# Side-chain replacements at an antibody interface with a Sulfurihydrogenibium azorense protein

A tyrosine on an exposed strand marks the middle of this site, offering a binder both an aromatic ring and a stretch of open backbone. It belongs to a precorrin-2 dehydrogenase/sirohydrochlorin ferrochelatase family protein from Sulfurihydrogenibium azorense, and the sequence shown may be one domain of it.

Target sequence: MNPFPIILNIRDKKFLVIGGGKVATEKIKRLLIFTKNITILSPDLTSELKEIVDKEHLTYISQKYAPELISDYDIIIVAVNDIELQKKIYQYAKKITSYVTL

Starting antibody Fv: VH: QVQLVQSGAEVKKPGSSVKVSCKASGGTISNHALSWVRQAPGQGLEWMGGIIPLLGKINYAQKFQGRVTITADESTSTAYMELSSLRSEDTAVYYCARLLFIRVYTSVKDPDDGEIWGQGTTVTVSS VL: QSALTQPASVSASPGQSITISCTGTSSEVEDLYLVSWYQQHPGKAPKLLIFDGKPQPSGVSHRFSGSKSGNTASLTISGLQAEDEADYYCASLAKKYRVVFGTGTKVTVL

In silico complex, binder last:
Amino acid sequence: MNPFPIILNIRDKKFLVIGGGKVATEKIKRLLIFTKNITILSPDLTSELKEIVDKEHLTYISQKYAPELISDYDIIIVAVNDIELQKKIYQYAKKITSYVTL
Amino acid sequence: QVQLVQSGAEVKKPGSSVKVSCKASGGTISNHALSWVRQAPGQGLEWMGGIIPLLGKINYAQKFQGRVTITADESTSTAYMELSSLRSEDTAVYYCARLLFIRVYTSVKDPDDGEIWGQGTTVTVSS
Amino acid sequence: QSALTQPASVSASPGQSITISCTGTSSEVEDLYLVSWYQQHPGKAPKLLIFDGKPQPSGVSHRFSGSKSGNTASLTISGLQAEDEADYYCASLAKKYRVVFGTGTKVTVL
């Protein structure tokens, strides 16, 4: 399957990253090149991600995933380690927002 | 430690409005979700609405939609709940509370993330 | 009408265990992802006992425990004592960042 790159205007888009582990940390580091409008939903964060939140003043919701916590975002990035949880989150997020990625 | 200190008791006539304040001392209200919960005499707890300043969200229980207005003033660390068109059944103790359901930060060095309730404000609506 | 239903009252003798149910009855609370339990003595503000199945704060007696399955959460009080006589409420996060409190349960120690 060959990817096809597109250029998206993400100005003023609200990002939600679900997860606070190593994968989430790396995705946020790349996202920060383009935007700081990032909210993180996770019960805990890596030490590196804690430092990023403090330095960049990112919005951090310190809570486990619940479907009630993920409404009103333009783009949702699912970065959890549990594959069954990942599928559940992805299926629900697709119902409530236009852009969901892994 | 952060404390939530509410304004004093009020006696109101039917049809009027009441505005209850909730001041965060020893901290700020901007870092967390703040809820308003009431309890009529002999009745249960009833969530009225809340504000989550860091997410830019204000949410109301459907029962109170249109009668309740929740605001926050970050410069004074004070939140307000205004209930209009008062009726006798609005007689209750009104609490502000920082509930644990939604904890929002922009710095993970904030040491105070516990649940906190204000002392309550008695509002009596009578002719 | 109420989205979280509890029994109106429960009574037992000192030393016994009781369980208080909290059942979601509407689409706003179909799955109880995050649930809290409160104790309230007359004239006092509610006191948080259990959040997401864990005592909160750590000073809450380990006689209180919480569990959940599907749309039902439960608070268990073991070794019932006179000071446990109070009203108990569950609460849950609901859709659109709302919160719902349960109907409340009066616990009587016989």
């Amino acid at each position: 399957m060959n990817p096809f790159p597109i250029i998206l205007n993400i100005r003023d888009k609200k990002f939600l990253v679900i997860g606070g582990g190593k994968v989430a940390t790396e995705k946020i580091k790349r996202l920060l090149i383009f935007t700081k409008n990032i909210t993180i939903l996770s019960p805990d964060l890596t030490s590196e991600l804690k430092e990023i939140v403090d330095k960049e003043h990112l919005t951090y919701i310190s809570q486990k995933y619940a479907p009630e916590l993920i409404s009103d975002y333009d783009i949702i990035i699912v970065a959890v380690n549990d594959i069954e949880l990942q599928k559940k989150i992805y299926q629900y997020a697709k119902k409530i927002t236009s852009y969901v990625t892994l | 430690q952060v404390q939530l200190v509410q304004s004093g008791a009020e006696v109101k006539k039917p049809g009027s409005s009441v505005k209850v304040s909730c001041k965060a001392s020893g901290g700020t209200i901007s870092n967390h979700a703040l809820s308003w919960v009431r309890q009529a005499p002999g009745q249960g707890l009833e969530w009225m609405g809340g504000i989550i300043p860091l997410l830019g969200k204000i949410n109301y229980a459907q029962k109170f939609q249109g009668r309740v207005t929740i605001t926050a003033d970050e410069s004074t660390s004070t939140a307000y709940m205004e209930l209009s068109s008062l009726r006798s059944e609005d007689t209750a103790v009104y609490y502000c509370a920082r509930l644990l359901f939604i904890r929002v930060y922009t710095s993970v060095k904030d040491p105070d993330d516990g649940e906190i309730w204000g002392q309550g404000t008695t509002v009596t609506v009578s002719s | 009408q109420s989205a979280l239903t509890q029994p109106a009252s429960v009574s037992a003798s000192p030393g016994q265990s009781i369980t208080i149910s909290c059942t979601g009855t509407s689409s706003e609370v179909e799955d109880l992802y995050l649930v809290s339990w409160y104790q309230q003595h007359p004239g006092k503000a509610p006191k948080l006992l259990i959040f997401d199945g864990k005592p909160q704060p750590s000073g809450v007696s380990h006689r209180f425990s919480g569990s959940k399955s599907g749309n039902t959460a439960s608070l268990t009080i073991s070794g019932l004592q006179a000071e446990d006589e109070a009203d108990y409420y569950c609460a849950s996060l609901a859709k659109k960042y709302r919160v719902v409190f349960g109907t409340g349960t009066k616990v009587t120690v016989l």

All structures and outcomes here come from computational prediction, and none is confirmed by experiment. Binder residues carry H: for the heavy chain or L: for the light chain, and target residues have no prefix. Numbering is sequential along each chain.

At the start, CDR-H3 runs alongside the target strand, pairing its backbone with Y60 and S62 and reaching the helix that bears K50 and D54. The light chain covers the neighboring surface from Q63 to S71.

## 1. H:T106L and L:Y97D

The thing to know about H:T106L with L:Y97D is that the pair greatly weakens the predicted interaction. In the starting design, H:T106 in CDR-H3 rests against H57, while L:Y97 in CDR-L3 covers L69 and hydrogen bonds to the backbone of L69 and S71. The variant cannot be placed reliably on the target, so no new contacts explain the loss. Neither replacement is kept.

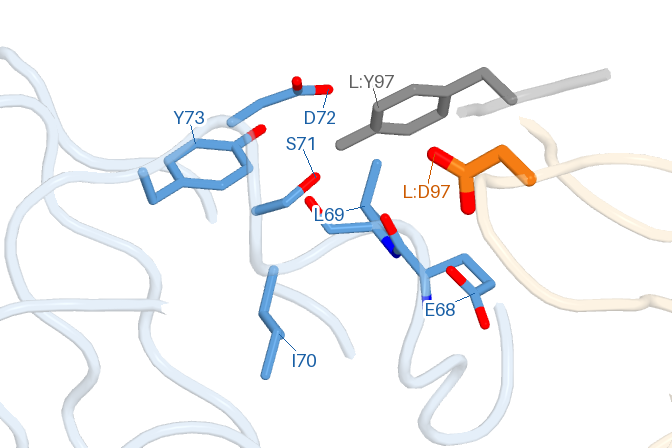
L:Y97D is shown near L69, S71 and D72, with the old side chain gray, the new one orange and target residues blue. Here and below, any dashes link polar atoms that lie close in one sampled model; the text counts only contacts that most of the models share.

## 2. H:L54V and H:P111I

When H:L54V and H:P111I are introduced, predicted binding improves. In CDR-H2, H:L54 only grazes T59, whereas valine settles against it. In CDR-H3, H:P111 has no consistent partner, whereas isoleucine meets Y60. Meanwhile H:L55 leaves I61, and H:Y105 and H:V108 give up their packing against Y60. The new nonpolar contacts plausibly outweigh these losses, although the share of each replacement is unknown. Both are carried forward.

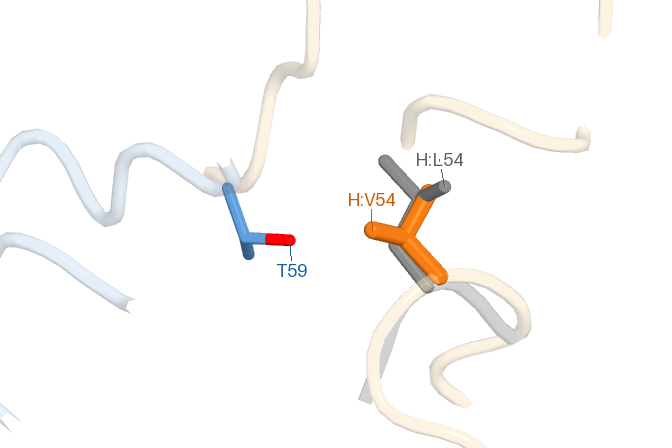
H:L54V is shown beside target residue T59.

## 3. L:Y33F and L:L93I

Where L:Y33F and L:L93I are made, modelled affinity slips. Phenylalanine in CDR-L1 retains the tyrosine's backbone hydrogen bond to K64 and its contact with A66 and P67. In CDR-L3, L:L93 touches E68 and L69, but isoleucine reaches only E68. Branching closer to the backbone may suit L69 less well, though the missing tyrosine hydroxyl could also matter. Both are discarded.

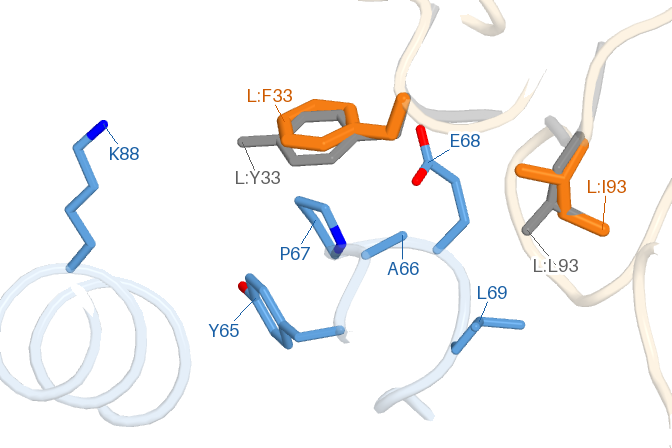
L:Y33F and L:L93I are shown with A66, P67, E68 and L69.

## 4. H:I102F and L:Y97D

For H:I102F with L:Y97D, the predicted binding outlook is negative. H:I102 in CDR-H3 lies against L69, but phenylalanine finds no stable contact. L:D97 loses the tyrosine's hold on L69 and S71 and brings a negative charge close to D72. Nearby hydrogen bonds from H:F101 to Q63 and from the H:R103 side chain to S62 also disappear. Uncovering L69 and adding repulsion probably outweigh the contacts gained elsewhere with T59, A66 and D72. The pair is dropped.

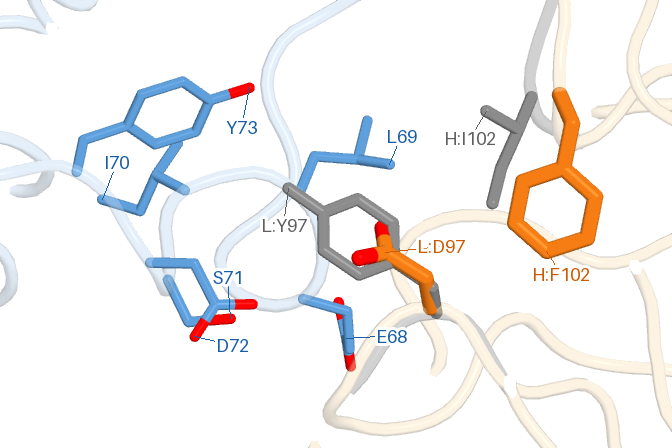
L:Y97D and H:I102F are shown with the target segment from E68 to Y73.

## 5. H:F101H and L:K95M

Together, H:F101H and L:K95M strengthen the predicted interaction. Histidine keeps the CDR-H3 backbone hydrogen bond to Q63. In CDR-L3, L:K95 hardly reaches E68 despite its opposite charge, while methionine lies against it, perhaps using the glutamate's nonpolar stem. H:R103 gains contact with Q63 and L:Y33 with E68, while H:I102 leaves L69, H:V108 leaves V53, and L:Y33 loses its bond to K64. Neither replacement can be credited alone, and both join the best design so far.

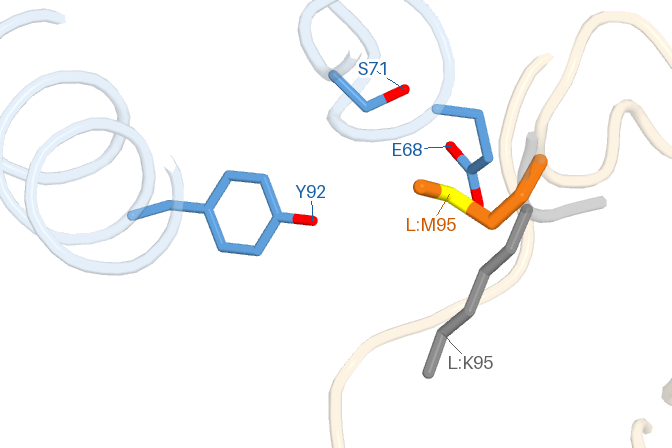
L:K95M is shown with E68, S71 and Y92.

## 6. H:Y105F and L:Y33L

When H:Y105F and L:Y33L enter the best design so far, predicted binding is much weaker. H:F105 preserves the CDR-H3 backbone pairing with Y60 and the contact with S62. The visible losses are in the light chain: L:Y33 spans A66, P67 and E68 and hydrogen bonds to K88, while leucine retains only A66. L:L93 also parts from E68. These losses may contribute, but removing the H:Y105 hydroxyl cannot be assumed harmless. Neither is retained.

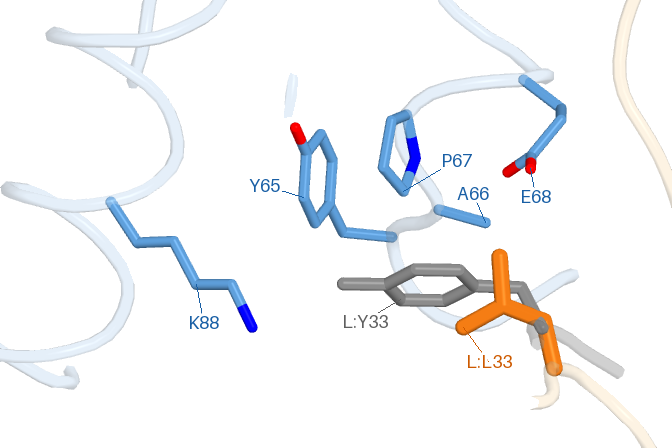
L:Y33L is shown with A66, P67, E68 and K88.

## 7. H:I102L and H:R103K

With H:I102L and H:R103K, computed affinity falls sharply. Leucine, like isoleucine before it, only brushes Q63. Lysine keeps the arginine's charge and its backbone pairing and contact with S62, but no longer lies against Q63. A new contact between H:V108 and D54 does not compensate. Arginine's longer reach and flat end group may fit this strand better, although the step does not isolate that effect. Both are set aside.

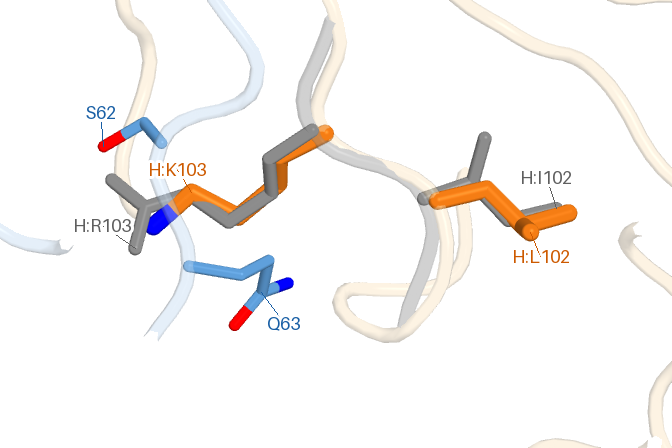
H:R103K and H:I102L are shown beside S62 and Q63.

## 8. H:Y105K and L:L93N

The modelled binding outlook for H:Y105K with L:L93N is strongly negative. Lysine maintains the backbone bond to Y60, but its side chain shifts from S62 to Y60. Asparagine gives up the leucine's contact with L69 and scarcely meets E68, suggesting that a short polar group suits this patch poorly. H:R103 also loses its packing along the strand, and H:V108 its bond to D54, although H:K109 gains a salt bridge there. The best design so far stands.

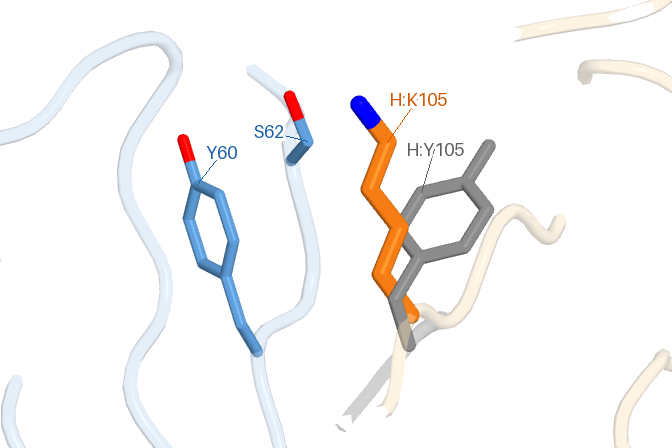
H:Y105K is shown beside Y60 and S62.

## 9. H:R103S and H:Y105P

The combination of H:R103S and H:Y105P severely weakens the predicted interaction. Both original residues pair with the target backbone, H:R103 at S62 and H:Y105 at Y60. Proline lacks the amide hydrogen used in strand pairing, and serine has little of arginine's surface. Either could disturb the pairing, but no dependable bound structure emerges to check this. Neither is kept.

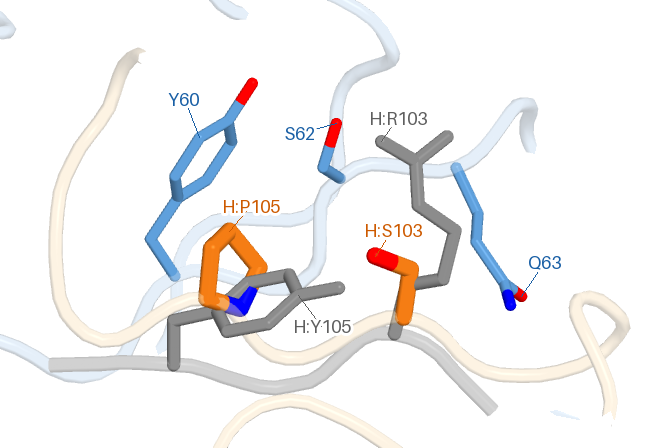
H:R103S and H:Y105P are shown with Y60, S62 and Q63.

## 10. H:R103T and L:D31K

When H:R103T and L:D31K are introduced, expected binding is greatly weakened. Beforehand, H:R103 extends along S62 and Q63, and L:D31 in CDR-L1 makes only glancing contact with E68. Afterward, the binder's position is uncertain. Losing arginine is a possible cause, in line with steps 7 and 9, but the charge reversal may contribute too. Both are discarded.

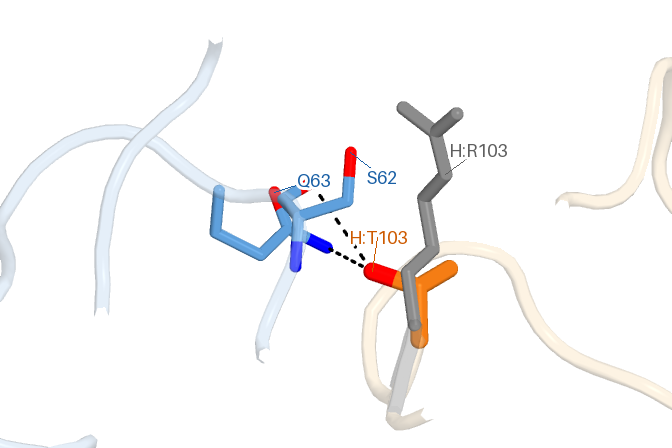
H:R103T is shown beside S62 and Q63.

## 11. H:V104W

Where H:V104W alone is made, predicted affinity drops steeply. Valine sits against I61, between the CDR-H3 residues that pair with the strand. Tryptophan keeps that contact and extends to L69, but neighboring H:R103 loses its close fit against S62 and Q63. The large ring appears to gain reach at the expense of the loop's seating. Valine stays.

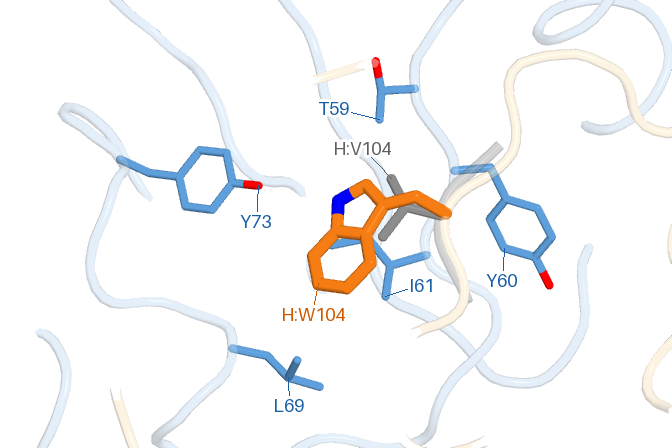
H:V104W is shown with T59, I61, L69 and Y73.

## 12. H:I102A and H:Y105F

For H:I102A with H:Y105F, the computed binding outlook is strongly negative. Alanine remains at the fringe of Q63, and phenylalanine reproduces the tyrosine's interactions with Y60 and S62, so the contacts do not explain the result. The isoleucine's bulk or the tyrosine's hydroxyl might support the shape of CDR-H3. The pair is dropped.

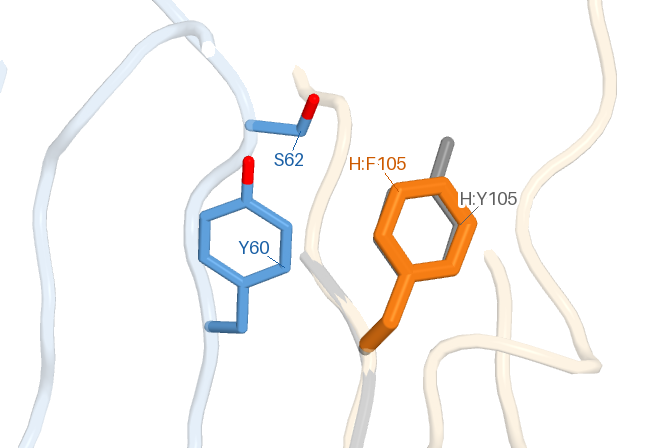
H:Y105F is shown beside Y60 and S62.

## 13. H:H101D and L:L34F

H:H101D and L:L34F together weaken the modelled interaction. Aspartate preserves the backbone bond to Q63. In CDR-L1, phenylalanine extends the leucine's contact with Q63 to K64, A66 and L69, while L:Y33 loses its hydrogen bond to K88. The ring may displace its neighbor, or the new charge may be costly to shield from water. Despite the wider coverage, neither is retained.

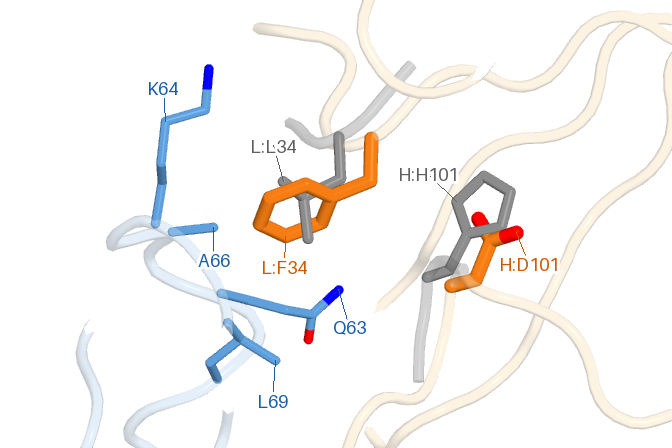
L:L34F and H:H101D are shown with Q63, K64, A66 and L69.

## 14. L:Y97R

When L:Y97R is introduced by itself, predicted binding is weakened. In the best design so far, the tyrosine rests on L69. Arginine exchanges this for hydrogen bonds to the L69 backbone and to Y73. The likely lesson is that covering the hydrophobic leucine is worth more than polar bonds from a flexible side chain, which also fits both variants containing L:Y97D. Tyrosine stays.

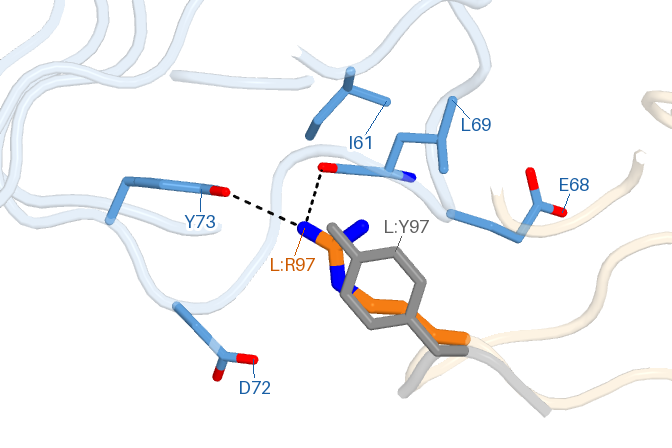
L:Y97R is shown with L69, D72 and Y73.

## 15. H:V104Y and H:Y105F

With H:V104Y and H:Y105F, expected affinity falls a long way. H:Y104 adds T59 to the valine's contact with I61, and H:F105 retains its interactions with Y60 and S62. As in step 11, H:R103 loses its packing against S62 and Q63, suggesting that an adjacent aromatic ring at H:104 crowds the loop. H:Y105F is also suspect, having accompanied large losses in steps 6 and 12. Both are set aside.

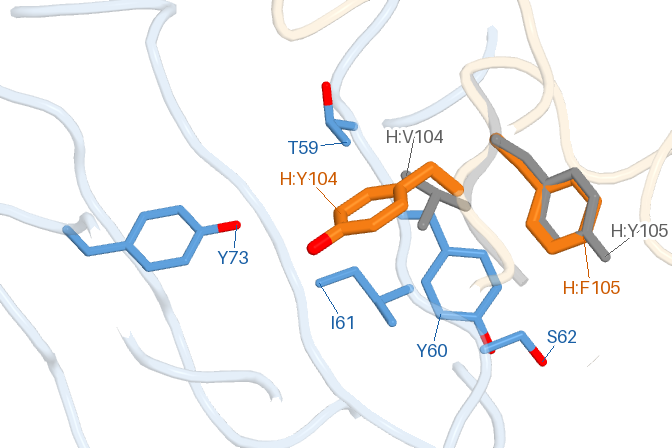
H:Y105F and H:V104Y are shown along the strand from T59 to S62.

## 16. H:V108D and L:Y33I

The predicted binding outlook for H:V108D with L:Y33I is very poor. H:V108 in CDR-H3 nestles against K50 and Y60, with its backbone bonded to D54, and L:Y33 covers A66 to E68 and bonds to K88. The variant has no trustworthy bound arrangement. Aspartate might be repelled by D54, and isoleucine cannot make a side-chain hydrogen bond, but both explanations are tentative. Neither replacement is kept.

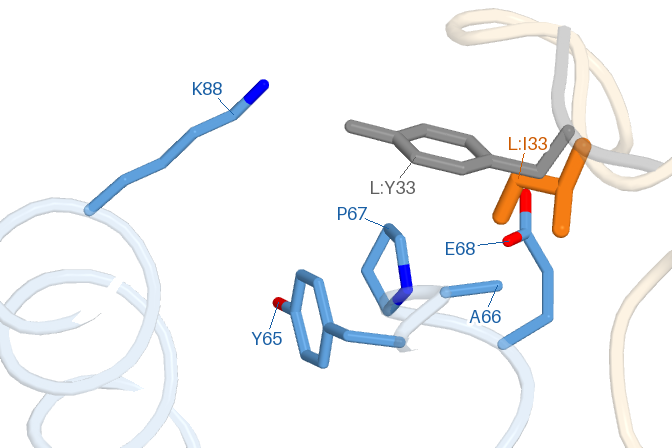
L:Y33I is shown near A66, P67, E68 and K88, with the variant laid onto the earlier design's pose.

## 17. L:Y33S

The thing to know about L:Y33S is that it strengthens the predicted interaction. Serine surrenders the ring's contacts with A66, P67 and E68 and the bond to K88, and instead hydrogen bonds to E68. In the resulting design, L:D31 forms a salt bridge with K88 and L:V29 lies against P67. A well-placed hydroxyl thus seems more useful here than bulk, and the phenylalanine, leucine and isoleucine tried earlier all lack one. The replacement is carried forward.

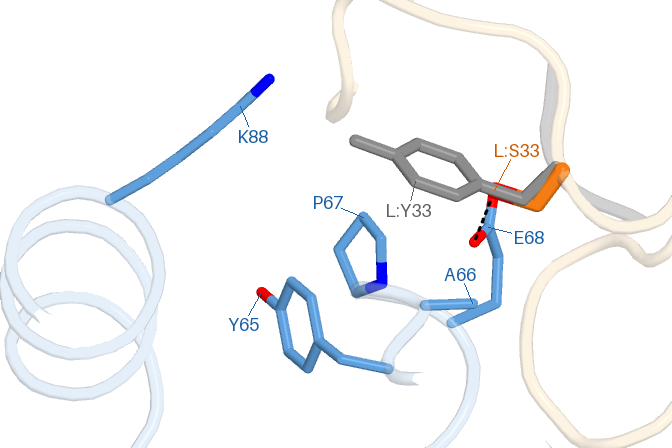
L:Y33S is shown with A66, P67, E68 and K88.

## 18. H:V108T and L:D31Y

When H:V108T and L:D31Y are introduced, predicted binding is essentially unchanged. Threonine, similar in shape to valine, keeps the contacts with K50 and V53 and the backbone bond to D54. It adds a side-chain hydrogen bond to D54 as H:S107 loses its own. L:Y31 trades the K88 salt bridge for contact with P67, which L:V29 relinquishes. These exchanges may roughly cancel, and the pair is not adopted.

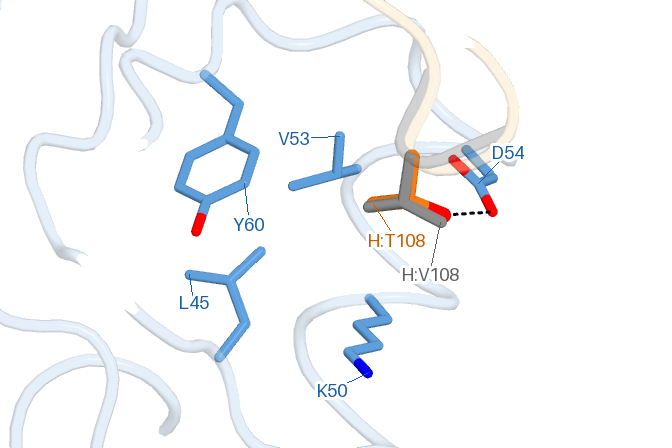
H:V108T is shown with K50, V53, D54 and Y60.

## What this target asks of a binder

The best design overall comes from step 17 and carries H:L54V, H:F101H, H:P111I, L:Y33S and L:K95M. Its predicted binding is far better than that of the start, and its interface is modelled with confidence.

Final sequence: VH: QVQLVQSGAEVKKPGSSVKVSCKASGGTISNHALSWVRQAPGQGLEWMGGIIPVLGKINYAQKFQGRVTITADESTSTAYMELSSLRSEDTAVYYCARLLHIRVYTSVKDIDDGEIWGQGTTVTVSS VL: QSALTQPASVSASPGQSITISCTGTSSEVEDLSLVSWYQQHPGKAPKLLIFDGKPQPSGVSHRFSGSKSGNTASLTISGLQAEDEADYYCASLAMKYRVVFGTGTKVTVL

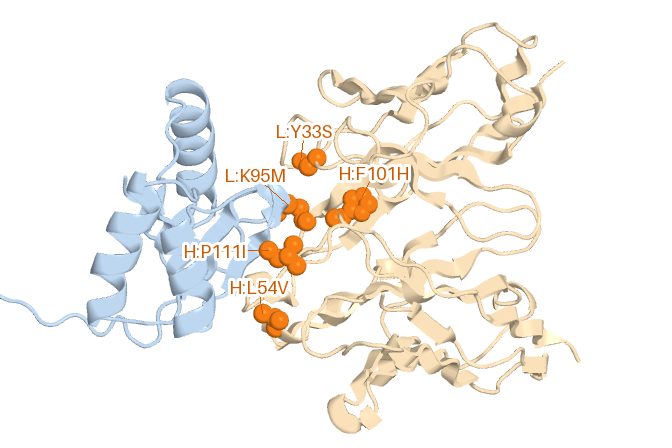
The final complex is shown with the target pale blue, the binder pale orange and the side chains that differ from the start as orange spheres.

The predictions favor a CDR-H3 that pairs with the strand from Y60 to S62, with arginine at H:103, a compact valine at H:104 and tyrosine at H:105. Every variant altering this stretch fares far worse, though only H:104 is tested alone. Around it, the backbone of H:L100 and H:H101 holds Q63, H:S107 and H:V108 engage D54, and H:K57 pairs with D72. Branched nonpolar residues at H:54 and H:111 are favored as a pair, and H:108 appears to accept valine or threonine.

On the light chain, the predictions favor a small hydrogen bond donor at L:33 facing E68, and leucine at L:93 and tyrosine at L:97 over L69. Methionine at L:95 is favored in company with histidine at H:101. Acidic L:D31 and L:D52 complement K88 and K64.

The predictions disfavor aromatic bulk at H:104 and charged residues at L:97. With less certainty, they also argue against proline in the paired strand, an acid beside D54 and purely hydrophobic side chains at L:33. Wider contact alone is a poor guide to predicted binding at this site, especially when it disturbs the fit along the strand.